# A two-helix minibinder against the toxin RelE

The target was RelE, an addiction module toxin from Streptomycetaceae. Its site comprised a stretch of β-sheet and the helices and loops around it.

Target sequence: MTADRPWSIDFPERLNEVFAHLSPGERHAIYDALKLLADDPRAGAEEPVTGAELRRQLTAPAEDSGGRVTILYRIHDDETRLELIWFLAGP

Starting binder, 68 residues: MTKKEVKEEYERRLAEFIDQSFKETVELAEKTEGFSKKAKKKEIRKLQPQYLKKYSQISAEMKEKYLQ

The two are predicted to dock like this:
Amino acid sequence: MTADRPWSIDFPERLNEVFAHLSPGERHAIYDALKLLADDPRAGAEEPVTGAELRRQLTAPAEDSGGRVTILYRIHDDETRLELIWFLAGP
Amino acid sequence: MTKKEVKEEYERRLAEFIDQSFKETVELAEKTEGFSKKAKKKEIRKLQPQYLKKYSQISAEMKEKYLQ
């Protein structure tokens, strides 16, 4: 069940350095994934150890590189907020 | 180790991994400042598959400890 309001997404400044070096297609794929997470924060897979609070979401393949990005994020239920933690771009 | 201790160790290892990965990315971006945009992105992207593998290894190791 989604919240009555859309979830806010916290994009820490540290992530800008990695984000700036991704391709336009990878950045677009991240934005598409974040739209989905704002509607359904639990769409991402649980991290095996930390339980439901830490999750990962794999993007669709970027149109320009074909690569996917893994988005690590944390759910803050009491604040209706997603905290982005890191991006991991893979082959 | 207790399950609580495994979770705390995982959080610590993940934080250290992210911090080190960020520092290395920034350092490489500085070293490649004179490169073309395409060449700079290509060099920085070479780090990403390695980091994905390292993250996956940390996650698998901690999962194994957590399930014991």
């Amino acid at each position: 069940m989604t919240a009555d309001r859309p979830w806010s997404i916290d994009f820490p400044e540290r992530l800008n350095e990695v984000f700036a070096h991704l391709s336009p297609g990878e950045r677009h794929a991240i934005y598409d994934a974040l739209k989905l997470l704002a509607d359904d924060p639990r769409a991402g897979a649980e991290e095996p150890v930390t339980g439901a609070e830490l999750r990962r979401q794999l993007t669709a393949p970027a149109e320009d590189s074909g690569g996917r990005v893994t988005i690590l994020y944390r759910i803050h239920d009491d604040e209706t907020r997603l905290e982005l933690i890191w991006f991991l771009a893979g082959p | 180790m207790t399950k609580k201790e495994v979770k705390e160790e995982y959080e610590r290892r993940l934080a250290e991994f992210i911090d080190q990965s960020f520092k290395e990315t920034v350092e490489l971006a500085e070293k490649t400042e004179g490169f073309s945009k395409k060449a700079k992105k290509k060099e920085i992207r070479k780090l990403q598959p390695q980091y994905l593998k390292k993250y996956s290894q940390i996650s698998a190791e901690m999962k194994e400890k957590y399930l014991q």

On the target, the strands presented L72, W86, L88 and A89. One flank carried R14, E17, H21 and E26, and the other ran from E47 to T50. Structures and outcomes alike were computed, with nothing measured in a lab. Each candidate was made from, and compared with, the best binder so far, called the working design.

## Candidate 1

The variant with F to Y at position 17 was predicted to be about as good a binder as the start. Binder F17 had rested on target L88, whereas tyrosine only grazed target W86 and L88, and the salt bridge from binder D19 to target R14 disappeared. Neither loss seemed costly, and the start remained the working design.

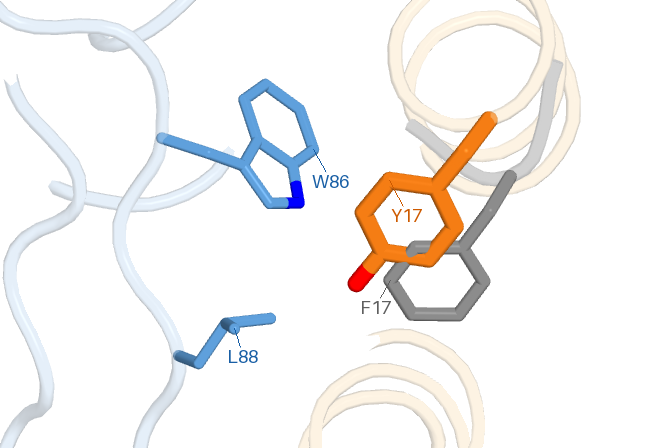
F to Y at position 17 near target W86 and L88, with the old side chain gray, the new one orange and target residues blue. The close-ups each come from a single predicted structure, whose polar contacts are dashed; the description keeps to bonds found in a majority of the models.

## Candidate 2

With V to Y at position 6, D to W at 19 and L to M at 52, the complex was expected to form less readily. The original residues had, respectively, brushed target V49, paired with target R14 and leaned on target L88. The variant could not be placed reliably, leaving the cause open.

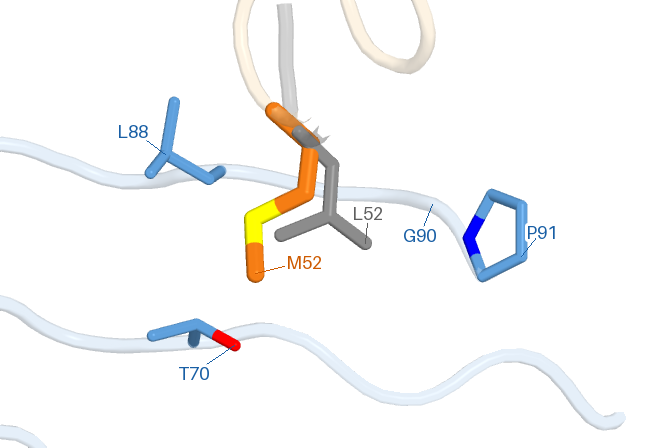
L to M at position 52, with target T70, L88, G90 and P91.

## Candidate 3

Given Y to H at position 55, the modelled binder performed much like the working design, which was retained. Histidine kept tyrosine's hydrogen bond to target E47 and its packing against target L72 and L88, suggesting that either polar ring could do both jobs.

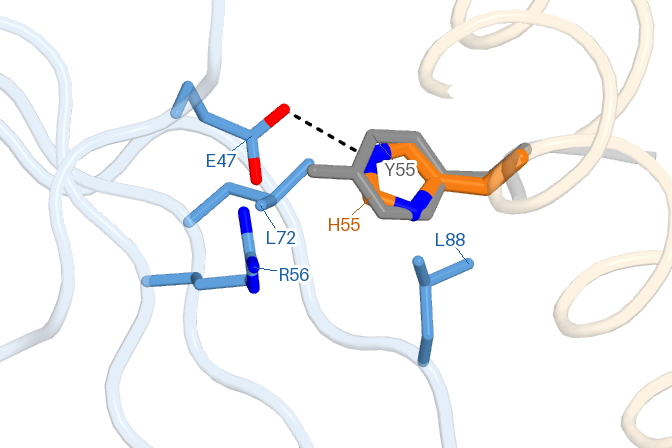
Y to H at position 55, with target E47, R56, L72 and L88.

## Candidate 4

With Q to V at position 48, predicted binding went down sharply. Glutamine had packed against target A89 and hydrogen-bonded to its backbone. No trustworthy pose emerged, but a short, branched valine presumably gave up that bond without reaching far enough to compensate through packing.

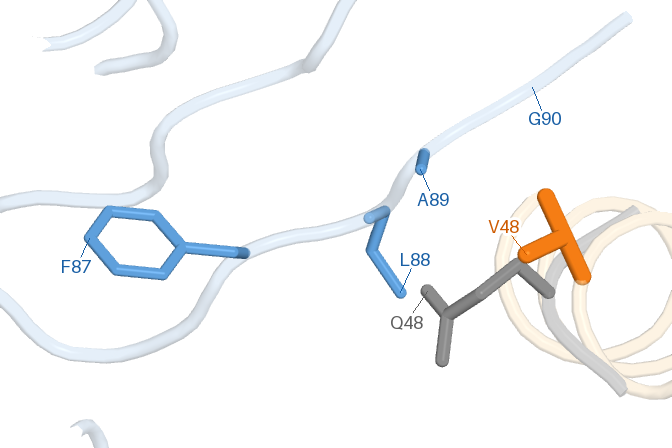
Q to V at position 48, laid onto the earlier design's pose, with target F87, L88, A89 and G90.

## Candidate 5

For K to L at position 63, computed binding improved, and this became the working design. Lysine had lain against target P48, while leucine covered both P48 and V49, a nonpolar patch that plausibly preferred an uncharged partner. Binder Y55 also gained a hydrogen bond to target R56.

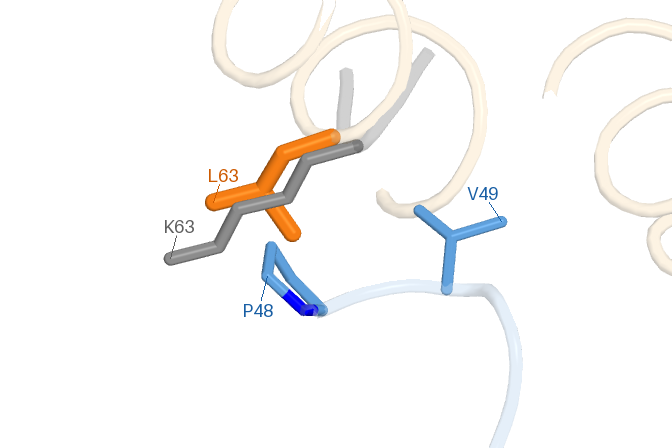
K to L at position 63, with target P48 and V49.

## Candidate 6

Per the model, I to V at position 18 probably left recognition of the target intact. Valine, one carbon smaller, still met target W86, and binder L14 picked up target L54. The replacement was not carried forward.

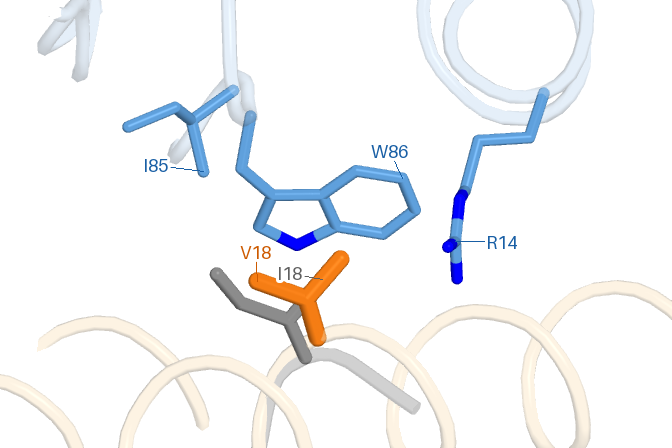
I to V at position 18, with target R14, I85 and W86.

## Candidate 7

The variant with R to Y at position 45 and Q to N at 48 was predicted to be a worse binder than the working design. Tyrosine reduced a salt bridge with target E26 to a hydrogen bond. Asparagine still touched target A89 but, perhaps being too short, missed its backbone. Either loss could have mattered.

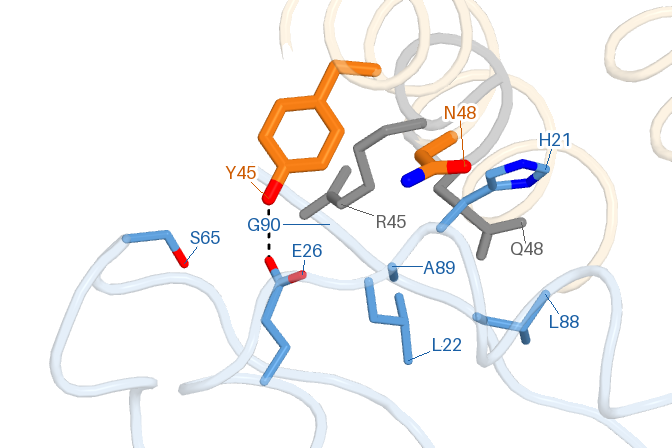
R to Y at position 45 and Q to N at 48, with target H21, E26 and A89.

## Candidate 8

After F to Y at position 17, I to E at 18 and K to F at 41, the complex was expected to form far less readily, and its geometry was uncertain. The tyrosine had been tolerated alone. I would suspect the charge replacing isoleucine against target W86, though losing the lysine beside target H21 might also have hurt.

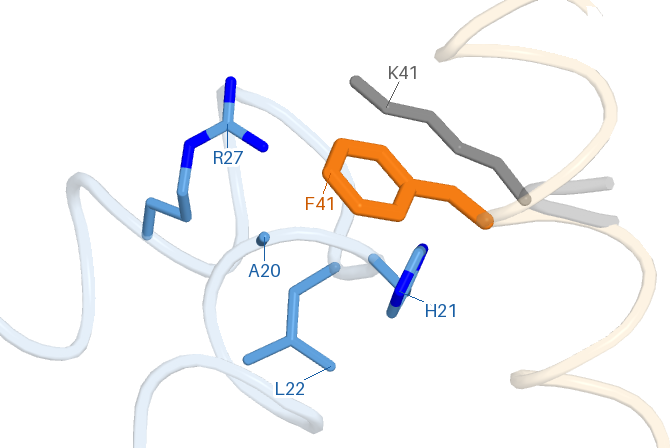
K to F at position 41, laid onto the earlier design's pose, with target H21, L22 and R27.

## Candidate 9

Given I to L at position 18, T to A at 25 and P to N at 49, the modelled binder fell far short of the working design. Binder I18 had packed against target W86 and binder T25 against target E17, while the proline hardly reached target A89. Without a dependable pose, the contacts offered no explanation.

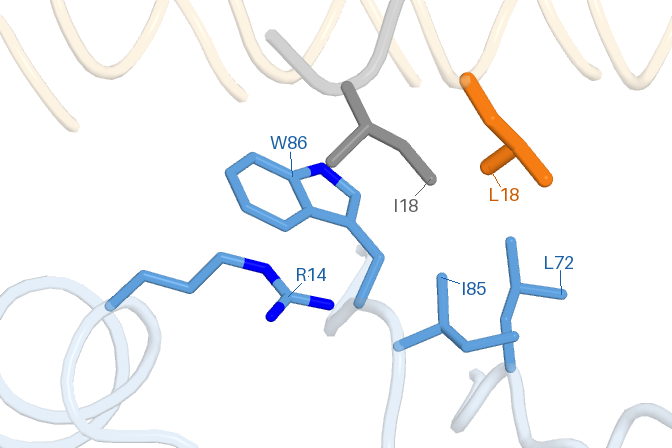
I to L at position 18, with target R14, L72, I85 and W86.

## Candidate 10

With F to H at position 22, K to R at 41 and R to K at 45, predicted binding went down. Histidine kept target R14 and W86 but lost E17, while the swapped basic residues still met target H21 and E26. Losses elsewhere may have contributed, including binder D19's salt bridge to target R14 and binder Y55's hydrogen bond to target R56.

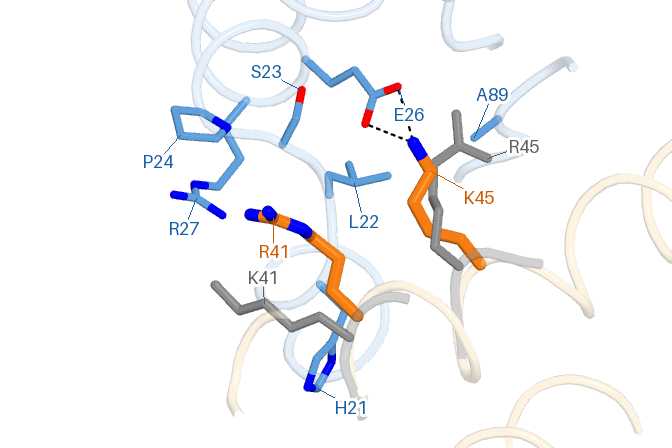
K to R at position 41 and R to K at 45, with target H21, E26 and R27.

## Candidate 11

For I to M at position 18, K to R at 41 and L to F at 52, computed binding deteriorated greatly. Yet each touched more of the target: methionine added I85, arginine L22 and S23, and phenylalanine P91. Binder F22, however, came off target W86, and binder Y55 lost packing against target E47, so the longer side chains may have unseated the helices.

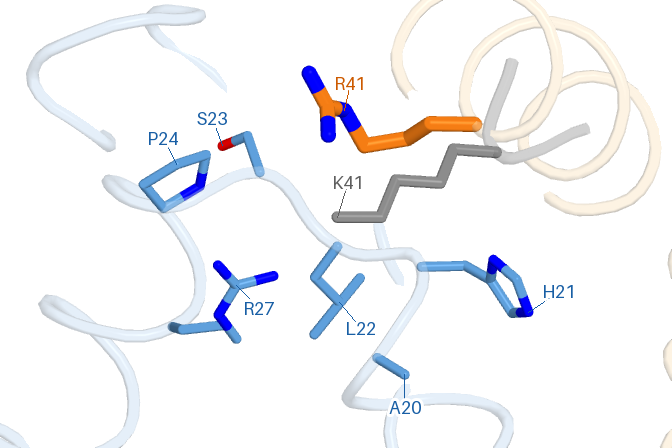
K to R at position 41, with target H21, L22, S23 and R27.

## Candidate 12

Per the model, Q to F at position 48, Y to H at 51 and L to V at 52 probably enhanced recognition, and all three entered the working design. Phenylalanine gave up the backbone bond to target A89 but spanned target V18, L22 and A89, a nonpolar cluster suited to a ring. Binder H51 still skimmed target L88, binder V52 still rested on it, and binder R45 gained a hydrogen bond to the backbone of target H21. The ring was a plausible cause, though never tested alone.

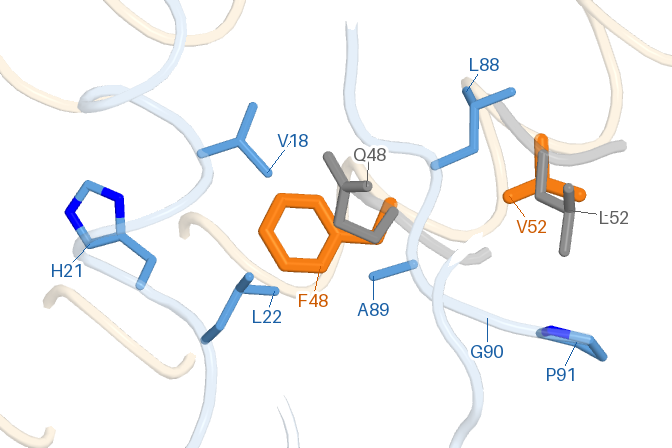
Q to F at position 48 and L to V at 52, with target V18, L22, L88 and A89.

## Candidate 13

The variant with Y to I at position 10 and F to G at 48 was predicted to be a far worse binder. Isoleucine stayed on target V49 and T50 but lost the hydrogen bond to target E47. Glycine abandoned target V18 and L22, scarcely met A89, and may also have loosened the binder's second helix.

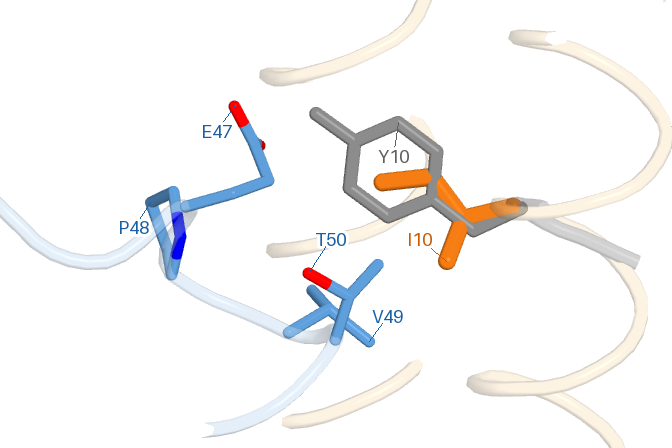
Y to I at position 10, with target E47, P48, V49 and T50.

## Candidate 14

With Y to F at position 10 and F to H at 22, the complex was expected to form more readily, and both joined the working design. Phenylalanine packed against target E47, V49 and T50, so tyrosine's hydrogen bond to E47 looked dispensable. Histidine again kept target R14 and W86 while losing E17. Binder F17, I18 and T25 gained packing against target W86, R14 and V18, respectively. The same histidine had appeared in the poorer candidate 10, so its own contribution remained unclear.

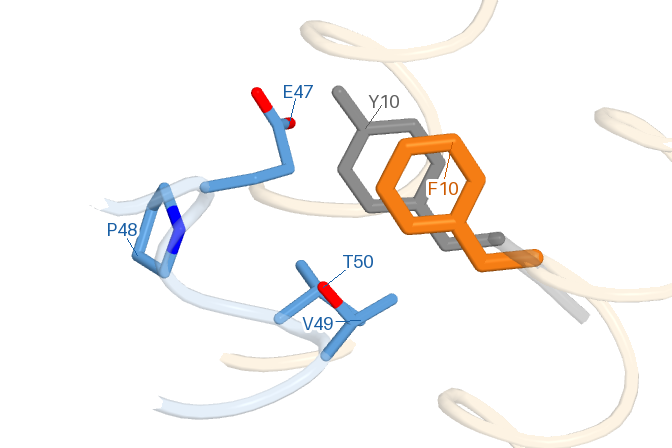
Y to F at position 10, with target E47, P48, V49 and T50.

## Candidate 15

Given I to M at position 18, S to Y at 21 and M to I at 62, the modelled binder underperformed the working design. Binder M18 lost target W86, which binder Y21 touched as serine had. Binder I62 settled on target V49 while binder L63 left it, and binder F17 left target L88. The newcomers may have displaced useful neighbours.

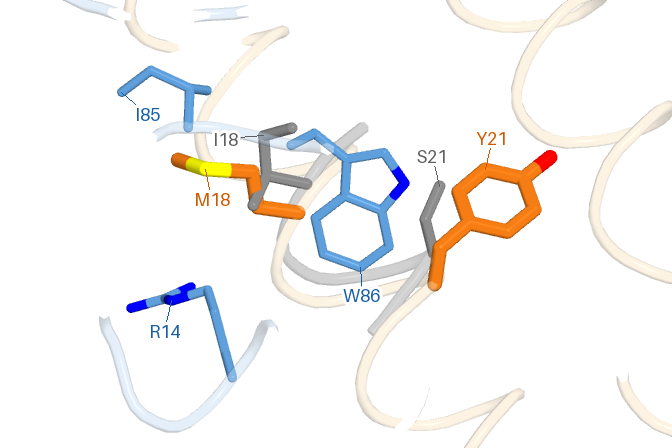
I to M at position 18 and S to Y at 21, with target R14, I85 and W86.

## Candidate 16

With F to R at position 10, P to W at 49 and Y to W at 55, predicted binding dropped steeply. Arginine traded packing against target E47 for a hydrogen bond to the backbone of target V49. Binder W55 preserved tyrosine's contacts, and binder W49 reached further onto target G90 and P91. Binder K41 and R45 both lost contacts with target H21, hinting that added bulk had shifted the second helix.

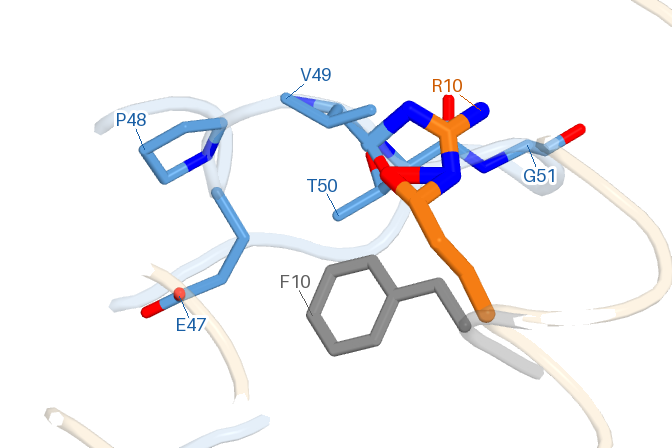
F to R at position 10, with target E47, V49 and T50.

## What the predictions favored

The best design was candidate 14, predicted to bind far better than the start. It carried Y to F at position 10, F to H at 22, Q to F at 48, Y to H at 51, L to V at 52 and K to L at 63.

Final sequence: MTKKEVKEEFERRLAEFIDQSHKETVELAEKTEGFSKKAKKKEIRKLFPQHVKKYSQISAEMLEKYLQ

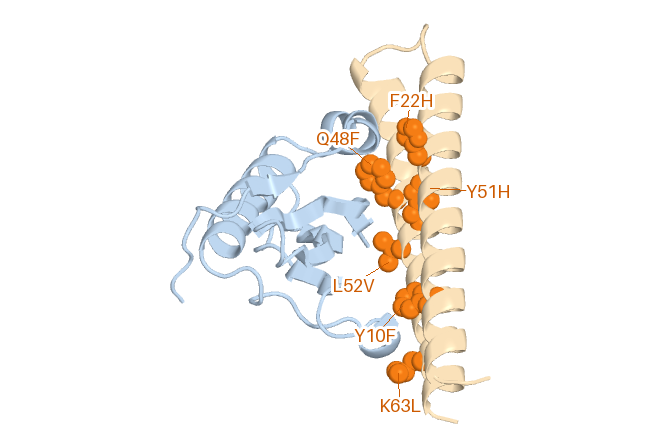
The final complex, with the target pale blue, the binder pale orange and side chains that differ from the start as orange spheres.

The predictions favored a largely nonpolar face with a few polar anchors. Over the sheet, that meant an aromatic at binder position 17 and isoleucine or valine at 18 near target W86, an aliphatic residue at 52 on target L88, and tyrosine or histidine at 55 bonding to target E47. Around target V49, they favored binder F10 and L63, the leucine being the only gain isolated by a single replacement. On the other flank, they favored binder F48 against target V18, L22 and A89, with binder R45 paired to target E26.

The clearest thing to avoid was a short side chain at binder position 48. Charge at 10 or 18, leucine or methionine at 18, and large rings at 21, 49 or 52 also accompanied poorer predicted binding, though always alongside other replacements.